User: A phenylalanine sits among charged residues on one helix of the ParE toxin from the Flavobacterium parDE toxin-antitoxin system. That toxin is the target, and the binder is a nanobody, numbered sequentially along its chain.

Target: MKYEIIYLPLVYEDIKETNDFYNSRVKGLGKEFVASVKHEFKTILQNTLLFEIKYKNTRIAYTKRFPFGIHFEIQENTNRIVVKGVYHTSRNSEIWYER

Starting nanobody: QVQLQESGGGLVQAGGSLRLSCAASERIIRYYPMGWFRQAPGREREFLAQIRRSGTRTYYAESVKDRTTISRDNAKNTVYLEMNNLNADDTGIYFCAAAPFSGFSRVEDVEYWGQGTQVTVSS

Backbone model:
Amino acid sequence: MKYEIIYLPLVYEDIKETNDFYNSRVKGLGKEFVASVKHEFKTILQNTLLFEIKYKNTRIAYTKRFPFGIHFEIQENTNRIVVKGVYHTSRNSEIWYER
Amino acid sequence: QVQLQESGGGLVQAGGSLRLSCAASERIIRYYPMGWFRQAPGREREFLAQIRRSGTRTYYAESVKDRTTISRDNAKNTVYLEMNNLNADDTGIYFCAAAPFSGFSRVEDVEYWGQGTQVTVSS
Repeated sequence: MKYEIIYLPLVYEDIKETNDFYNSRVKGLGKEFVASVKHEFKTILQNTLLFEIKYKNTRIAYTKRFPFGIHFEIQENTNRIVVKGVYHTSRNSEIWYER
Repeated sequence: QVQLQESGGGLVQAGGSLRLSCAASERIIRYYPMGWFRQAPGREREFLAQIRRSGTRTYYAESVKDRTTISRDNAKNTVYLEMNNLNADDTGIYFCAAAPFSGFSRVEDVEYWGQGTQVTVSS
């Protein structure tokens, strides 16, 4: 079964904000962050059922080199993976429910 | 080096409003989500509000959500806090804060603090 990945509008802002921050600290580090996120999207697509639901039908996949979680939902009736956010792992969980 | 500087504190009557300003360095305004905390006498510093770098999203502590607004003017390198219907429990030192990533609410998340500005609510 092949899933289509779609992104909620704020996910782009999540990634851009973090990318720009890492680049401000070390030139080129933002690119490494984005690559880590893209790699984890592949992991989600290849192993979708390995991620257990954590809250509100949402699963979390963690990047390896960067302390971020990709929050996503599987919509089986439409064969879609909806990416809801990319959050720092130490952040207040209450922001998760705003999406 | 002073990275964040609050202003606008002082004496306010109960039922009144406050408007605080935080002047931030250009680098902080450009790269950081920002927020406000406060510390009442004898209490720990508590989160009030945060705003994303772009200004598009805000998050508030539940206890003040109904009467508080955070905003930012990136062209003026300034973040604002407005709070209405003040009462004695709002007395304390108000701190501007900058943290590396959105969704912060803990003191430990904050990288830069302002010096703080005193707000005193009288009856």

How should I read what follows?

Advisor: Every structure and outcome here is a computed prediction, with no laboratory measurement behind it. Each variant is made from the running best and compared with it. Swaps are always in the binder, and the residues they touch are the target's.

User: In CDR2, Arg57 rests against Leu10, near the like charge of Arg99. What does Arg57Lys do?

Advisor: The prediction is about level, so the starting design stays. Lysine keeps the Leu10 contact and avoids Arg99, while binder Ser102 loses its hydrogen bond to Glu17. Either positive side chain seems adequate at this stage.

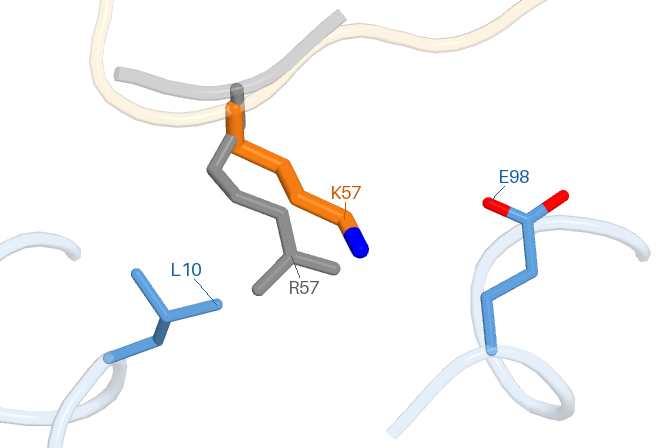
Arg57Lys near target Leu10 and Glu98, with the old side chain gray, the new one orange and target residues blue. In every panel, a dashed line is a polar contact in that particular model; the description keeps to bonds found in a majority of the models.

User: What about Tyr31Asp, Arg53His and Asp109Lys together? Tyr31 lies against Asp20 and Ser24. Arg53, near Lys16, touches Glu17 and salt-bridges Asp20, while Asp109 pairs with Arg91.

Advisor: The variant scores far below the start, with no reliable placement on the target. Putting acid near Asp20 and lysine near Arg91 could cause repulsion, though no swap can be blamed individually.

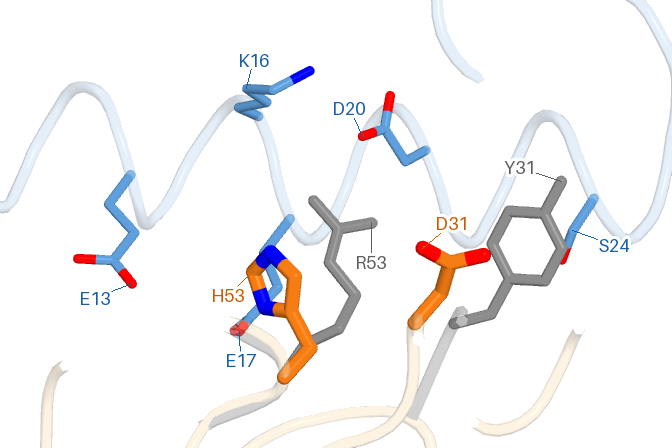
Arg53His and Tyr31Asp laid onto the earlier pose, near target Glu17, Asp20 and Ser24.

User: Arg52 forms salt bridges with Asp14 and Glu17, close to Arg99. How does Arg52Gln fare?

Advisor: Predicted affinity falls sharply, and the model cannot settle on a pose. Neutral glutamine cannot form salt bridges, which suggests that this acidic helix face needs a positive partner.

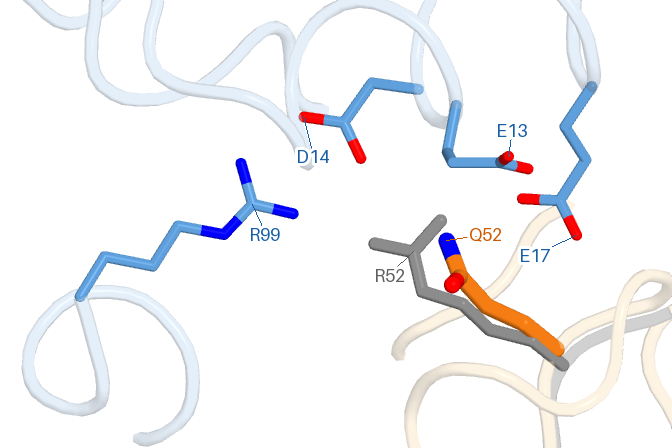
Arg52Gln with target Glu13, Asp14, Glu17 and Arg99.

User: In CDR3, Arg106 only grazes Ser90. And Arg106Ser?

Advisor: There is essentially no predicted change, and the start remains the running best. Serine makes no lasting contact, but arginine apparently contributes little in this design.

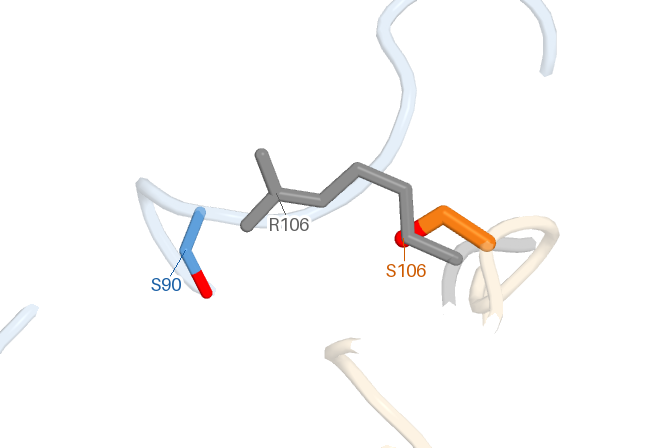
Arg106Ser beside target Ser90.

User: Thr56 hydrogen-bonds to Glu13. What happens with Thr56Arg?

Advisor: It outperforms the start in silico and becomes the running best. Arginine only brushes Glu13, so a new salt bridge is not the explanation. The benefit may be indirect, as binder Arg52 now lies against Glu17 and binder Tyr59 against Glu94.

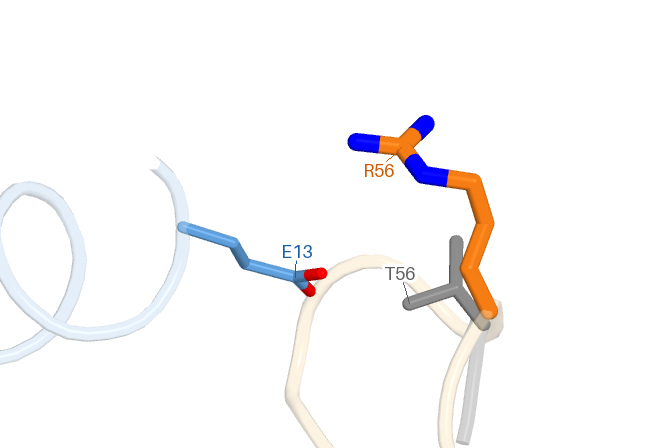
Thr56Arg beside target Glu13.

User: Next come Arg56Phe, Phe101Pro and Glu108Ser. Arg56 brushes Glu13, and Glu108 has no stable contact. Phe101 touches Thr18, Phe21, Tyr22, Phe68, His88 and Arg91, with a backbone hydrogen bond to Arg91.

Advisor: This variant comes out ahead in the prediction, and all three swaps carry forward. Pro101 sits against Glu17, Thr18 and Phe21, Phe56 skims Leu10 and Arg99, and Ser108 stays clear. Binder Gln50 and Arg57 gain hydrogen bonds to Glu98 and Tyr87, while some to Asn92 disappear. Proline may stiffen CDR3 and let the binder seat differently, but the credit cannot be divided.

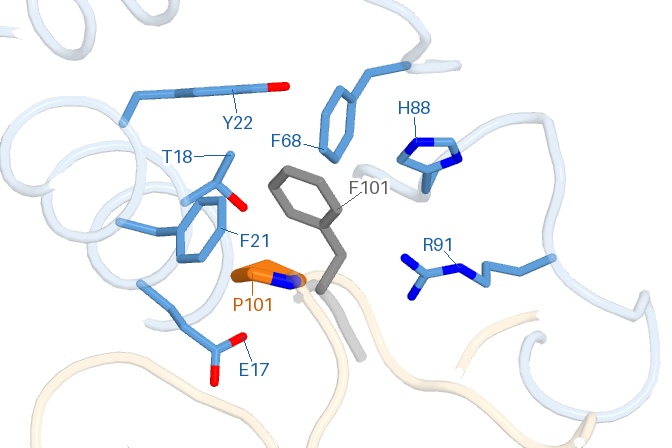
Phe101Pro among target Glu17, Thr18, Phe21, Phe68 and His88.

User: Ser54 now has just a glancing contact with Glu13. What does Ser54Tyr give?

Advisor: A large predicted loss. Tyrosine reaches Lys16, Glu17 and Asp20, even hydrogen-bonding to Asp20, but binder Gln50 and Arg52 lose their bonds to Glu98. The ring probably disturbs the seating of CDR2.

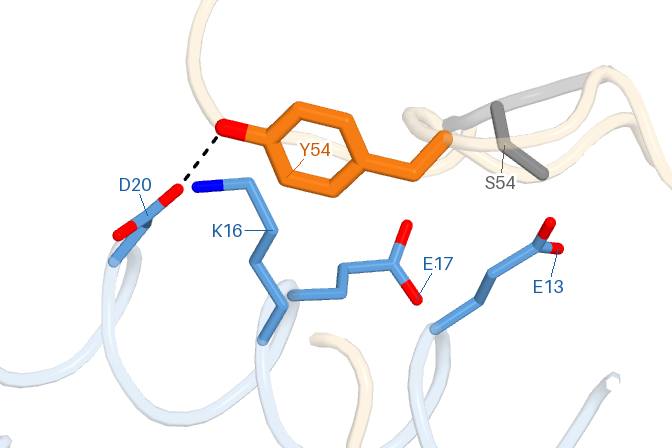
Ser54Tyr with target Glu13, Lys16, Glu17 and Asp20.

User: Ser102 nestles against Tyr87, hydrogen-bonds to the His88 backbone and binds Arg91 through its own backbone. How about Ser102Arg?

Advisor: It underperforms in silico. Arginine leans on His88 without those hydrogen bonds, the pose shifts, and binder Arg52 loses Asp14 and Glu98. The space seems better suited to a small hydroxyl group.

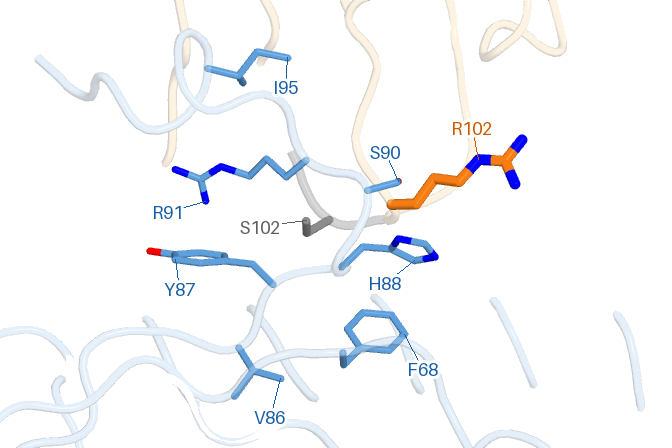
Ser102Arg near target Tyr87, His88 and Arg91.

User: Pro101 touches Glu17, Thr18 and Phe21. What if the swap is Pro101Tyr?

Advisor: The variant lands far behind in the prediction, with no dependable pose. The starting design accommodates phenylalanine here, so rings are not excluded outright. Tyrosine's extra hydroxyl may not fit, or the current arrangement may depend on proline.

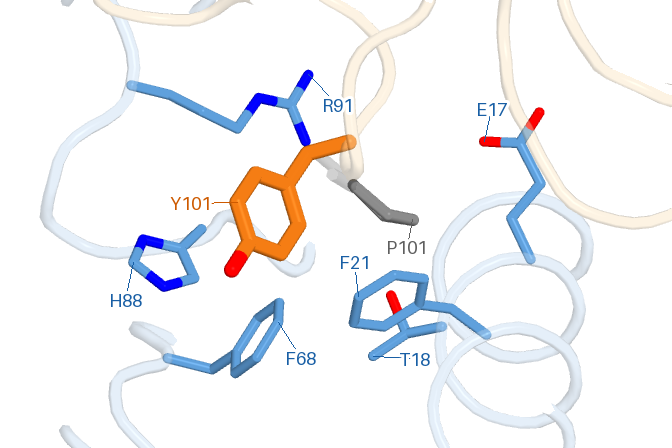
Pro101Tyr among target Thr18, Phe21, Phe68 and His88.

User: Arg53, near Lys16, lies along Glu17 and Asp20, with a backbone hydrogen bond to the first and a salt bridge to the second. And Arg53Leu?

Advisor: Predicted affinity falls. Leucine retains the Glu17 contacts but loses Asp20, and bonds to Glu98 break elsewhere. The salt bridge appears to be worth more than relief from Lys16's like charge.

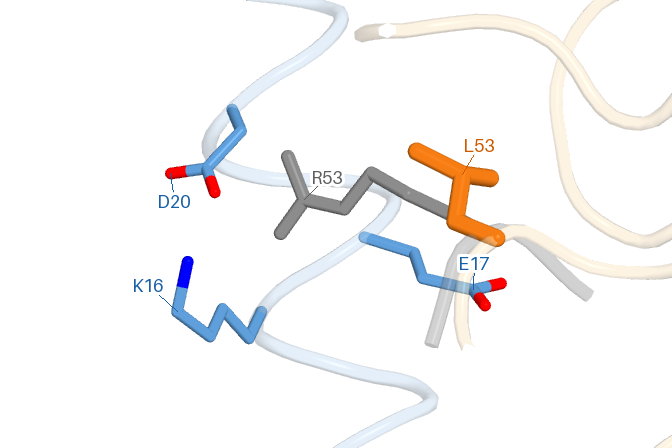
Arg53Leu with target Lys16, Glu17 and Asp20.

User: Consider Tyr32Arg, Arg52His and Asp109Ala. Tyr32 touches Phe21 and hydrogen-bonds to Arg25. Arg52 now bridges Asp14, Glu17 and Glu98, and Asp109 pairs with Arg91.

Advisor: Together they score far below the running best. Arg32 keeps Phe21 but faces Arg25's positive charge, His52 holds only Glu17, and Ala109 merely skims Ser90. Each plausibly worsens the charge matching, though their shares are unknown.

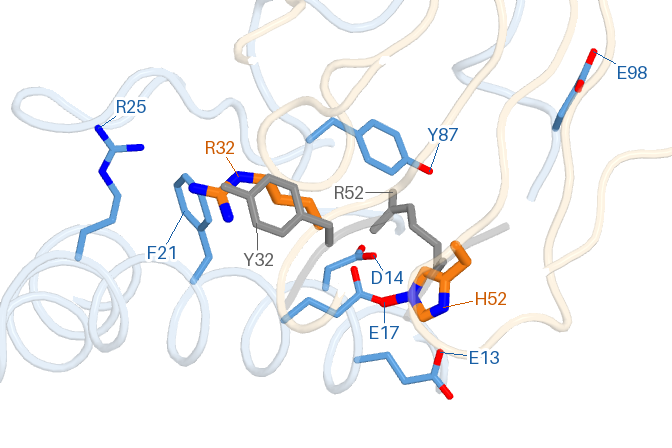
Arg52His and Tyr32Arg near target Asp14, Glu17, Phe21, Arg25 and Glu98.

User: In the running best, Arg106 rests on Asn92. What does Arg106Thr do?

Advisor: It underperforms badly in silico. Threonine has no lasting contact, the pose moves, and binder Arg52 loses Asp14 and Glu98. Since serine is tolerated in the starting design, either arginine matters more in this arrangement or threonine's branching disturbs the loop.

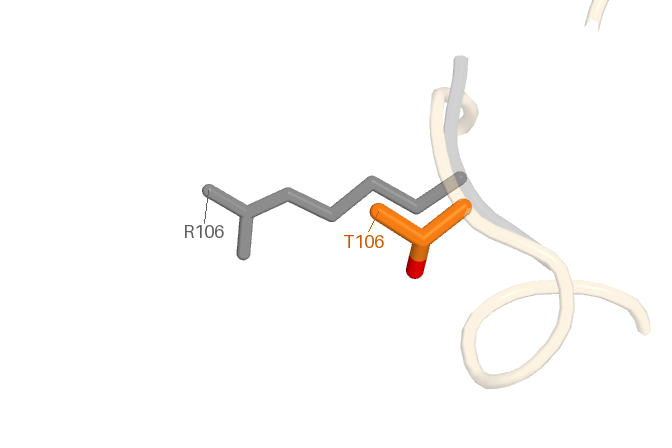
Arg106Thr, with the old binder laid onto the new pose and no target residue close enough to draw.

User: What about Arg53Gly, Pro101Phe and Ser102Pro? Arg53 holds Glu17 and Asp20, Pro101 meets Glu17, Thr18 and Phe21, and Ser102 engages Tyr87, His88 and Arg91.

Advisor: The predicted loss is large, and no convincing pose emerges. Glycine cannot form a salt bridge, and proline at 102 has neither a hydroxyl nor a backbone NH. With those changes alongside, this says little about restoring Phe101.

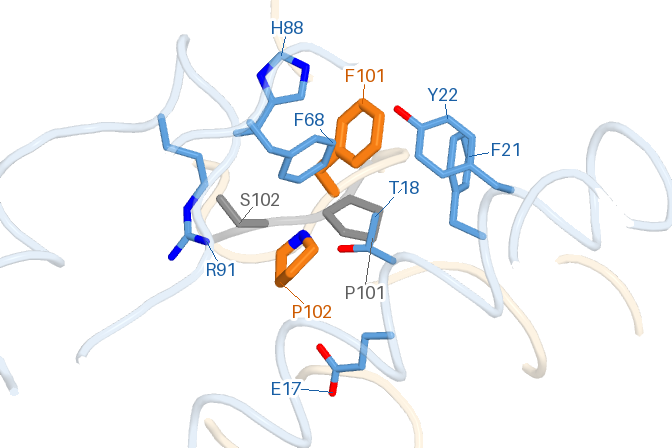
Pro101Phe and Ser102Pro near target Phe21, Phe68, His88 and Arg91.

User: Now Tyr32Phe, Ser54Glu and Ser102Thr. Tyr32 contacts Phe21 and Arg25, Ser54 grazes Glu13, and Ser102 sits by Tyr87, bonded to His88 and Arg91.

Advisor: Predicted affinity drops steeply. Phe32 keeps Phe21 but cannot hydrogen-bond to Arg25, Glu54 meets the like charges of Glu13 and Glu17, and Thr102 only leans on His88. Repulsion and lost hydrogen bonds could both contribute.

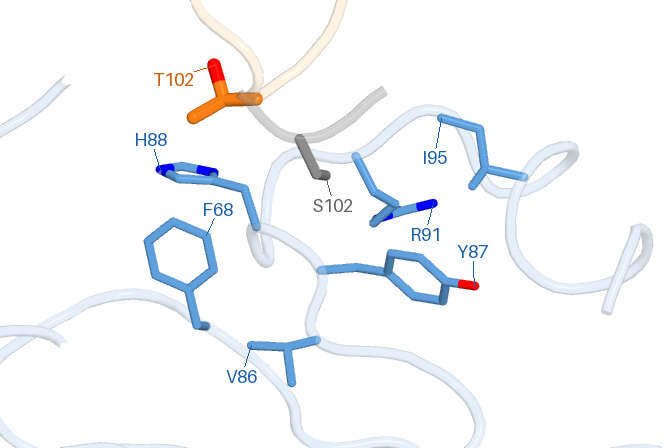
Ser102Thr near target Tyr87, His88 and Arg91.

User: How do Tyr31Met, Ser54Asn and Phe104Asn fare? Tyr31 covers Asp20, Phe21 and Ser24, Ser54 grazes Glu13, and Phe104 lightly touches Arg91 and Ile95.

Advisor: They come out behind in the prediction. Met31 gives up Ser24, Asn54 rests on Glu13, and Asn104 has no stable contact. The pose shifts and binder Arg52 loses Asp14 and Glu98, a likely cost that cannot be traced to one swap.

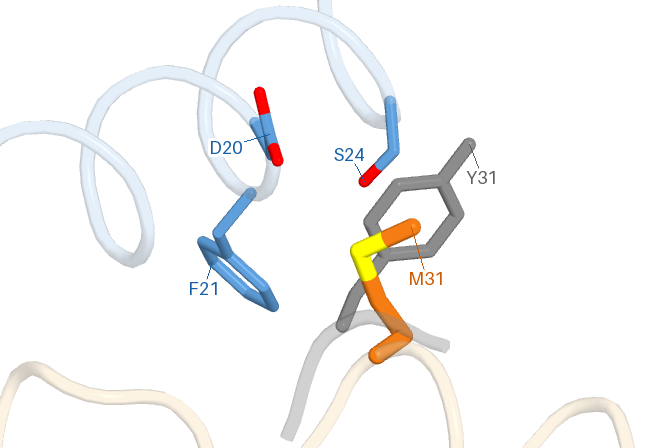
Tyr31Met with target Asp20, Phe21 and Ser24.

User: And Tyr31Lys, Arg57Asn and Arg106Ala? Tyr31 covers Asp20, Phe21 and Ser24, and Arg106 rests on Asn92. Arg57 now touches Leu10 and Arg99, salt-bridges Asp14 and Glu98, and hydrogen-bonds to Tyr87.

Advisor: This variant scores far below the running best and cannot be placed reliably. Unlike the earlier lysine at 57, asparagine lacks both reach and charge, although the other swaps may matter as much.

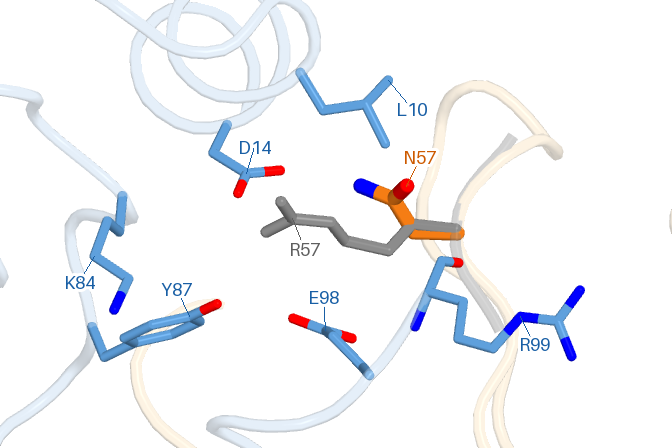
Arg57Asn laid onto the earlier pose, near target Leu10, Asp14, Tyr87 and Glu98.

User: Ser105 lightly touches Asn92, Glu94 and Ile95. What does Ser105Leu bring?

Advisor: Predicted affinity falls a long way. Leucine finds no steady partner, and binder Gln50, Arg52 and Arg57 lose contacts with Glu98. It may be too bulky or too nonpolar for this edge of the site.

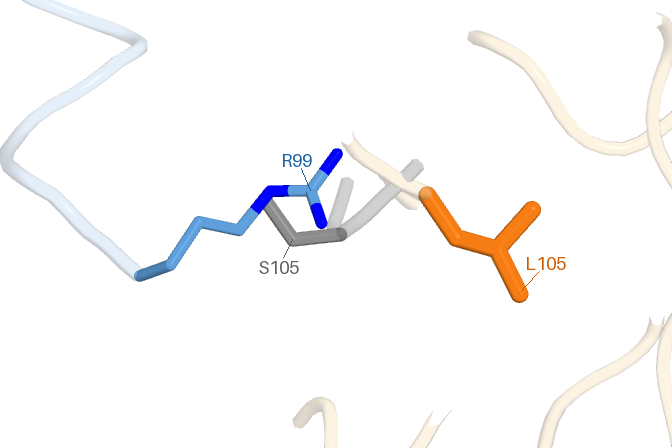
Ser105Leu near target Arg99, with the old binder laid onto the new pose.

User: Tyr59 lies across Glu94 and Glu98, hydrogen-bonding to Glu94. What about Tyr59Pro?

Advisor: It finishes well behind in the prediction, by a large margin. Proline touches only Ile95, and binder Gln50 and Arg52 lose Glu98. Removing the ring and hydroxyl probably loosens the hold on the target's tail, and proline may also distort the binder's backbone.

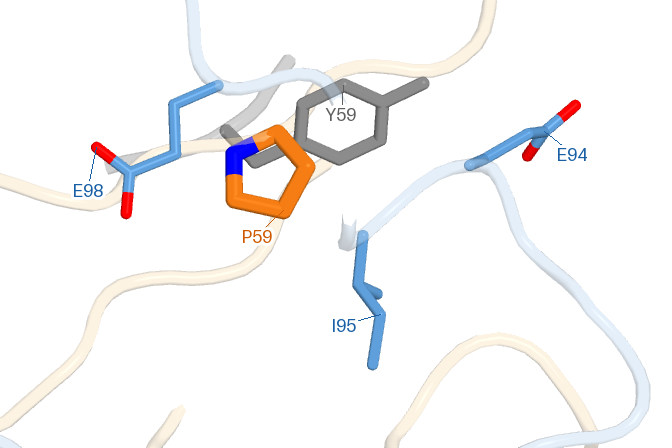
Tyr59Pro with target Glu94, Ile95 and Glu98.

User: Back at Ser105, with its light contacts to Asn92, Glu94 and Ile95, what does Ser105Thr do?

Advisor: It gives a predicted gain and becomes the running best. Threonine makes the same light contacts, while binder Tyr59 picks up Tyr97. The contacts explain little, though unlike leucine, threonine stays small and keeps the hydroxyl.

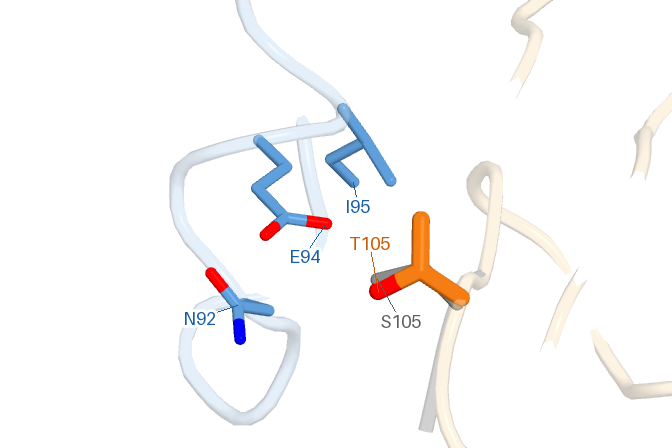
Ser105Thr near target Asn92, Glu94 and Ile95.

User: Which design is best overall?

Advisor: That Ser105Thr variant, which also carries Thr56Phe, Phe101Pro and Glu108Ser relative to the start. It far outperforms the starting design in silico, and its interface is modelled with confidence.

Final nanobody: QVQLQESGGGLVQAGGSLRLSCAASERIIRYYPMGWFRQAPGREREFLAQIRRSGFRTYYAESVKDRTTISRDNAKNTVYLEMNNLNADDTGIYFCAAAPPSGFTRVSDVEYWGQGTQVTVSS

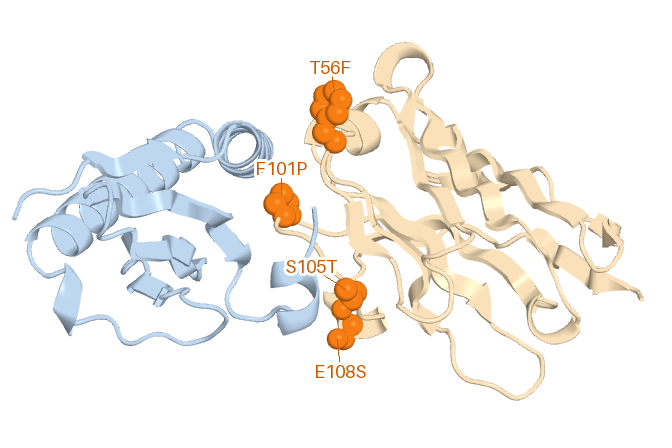
The whole final complex, target pale blue and binder pale orange, with side chains that differ from the start as orange spheres.

User: So what does this target want from a binder?

Advisor: The predictions favor long, positive side chains in CDR2. Binder Arg52 and Arg57 tie target Asp14 to Glu98, Arg52 also holds Glu17, and Arg53 pairs with Asp20. Binder Gln50 and Tyr59 complete the hold on Glu98, whose bonds break in many weaker-scoring variants.

Around target Phe21, the preferred design places the rings of binder Tyr31, Tyr32, Pro100 and Pro101. Small binder Ser102 hydrogen-bonds to the target's His88 backbone, and the CDR3 backbone grips target Arg91. Binder Asp109 and Glu111 match target Arg91 and Arg25, while binder Arg106 reaches Ser90 through Asn92. Binder position 105 does best with threonine.

The predictions argue against removing the charge at binder 52 or 53, shortening Arg106 in this arrangement, or putting proline at 59, tyrosine at 101, or bulk at 54, 102 or 105. Facing like charges also look unfavorable, though that evidence comes from combined swaps.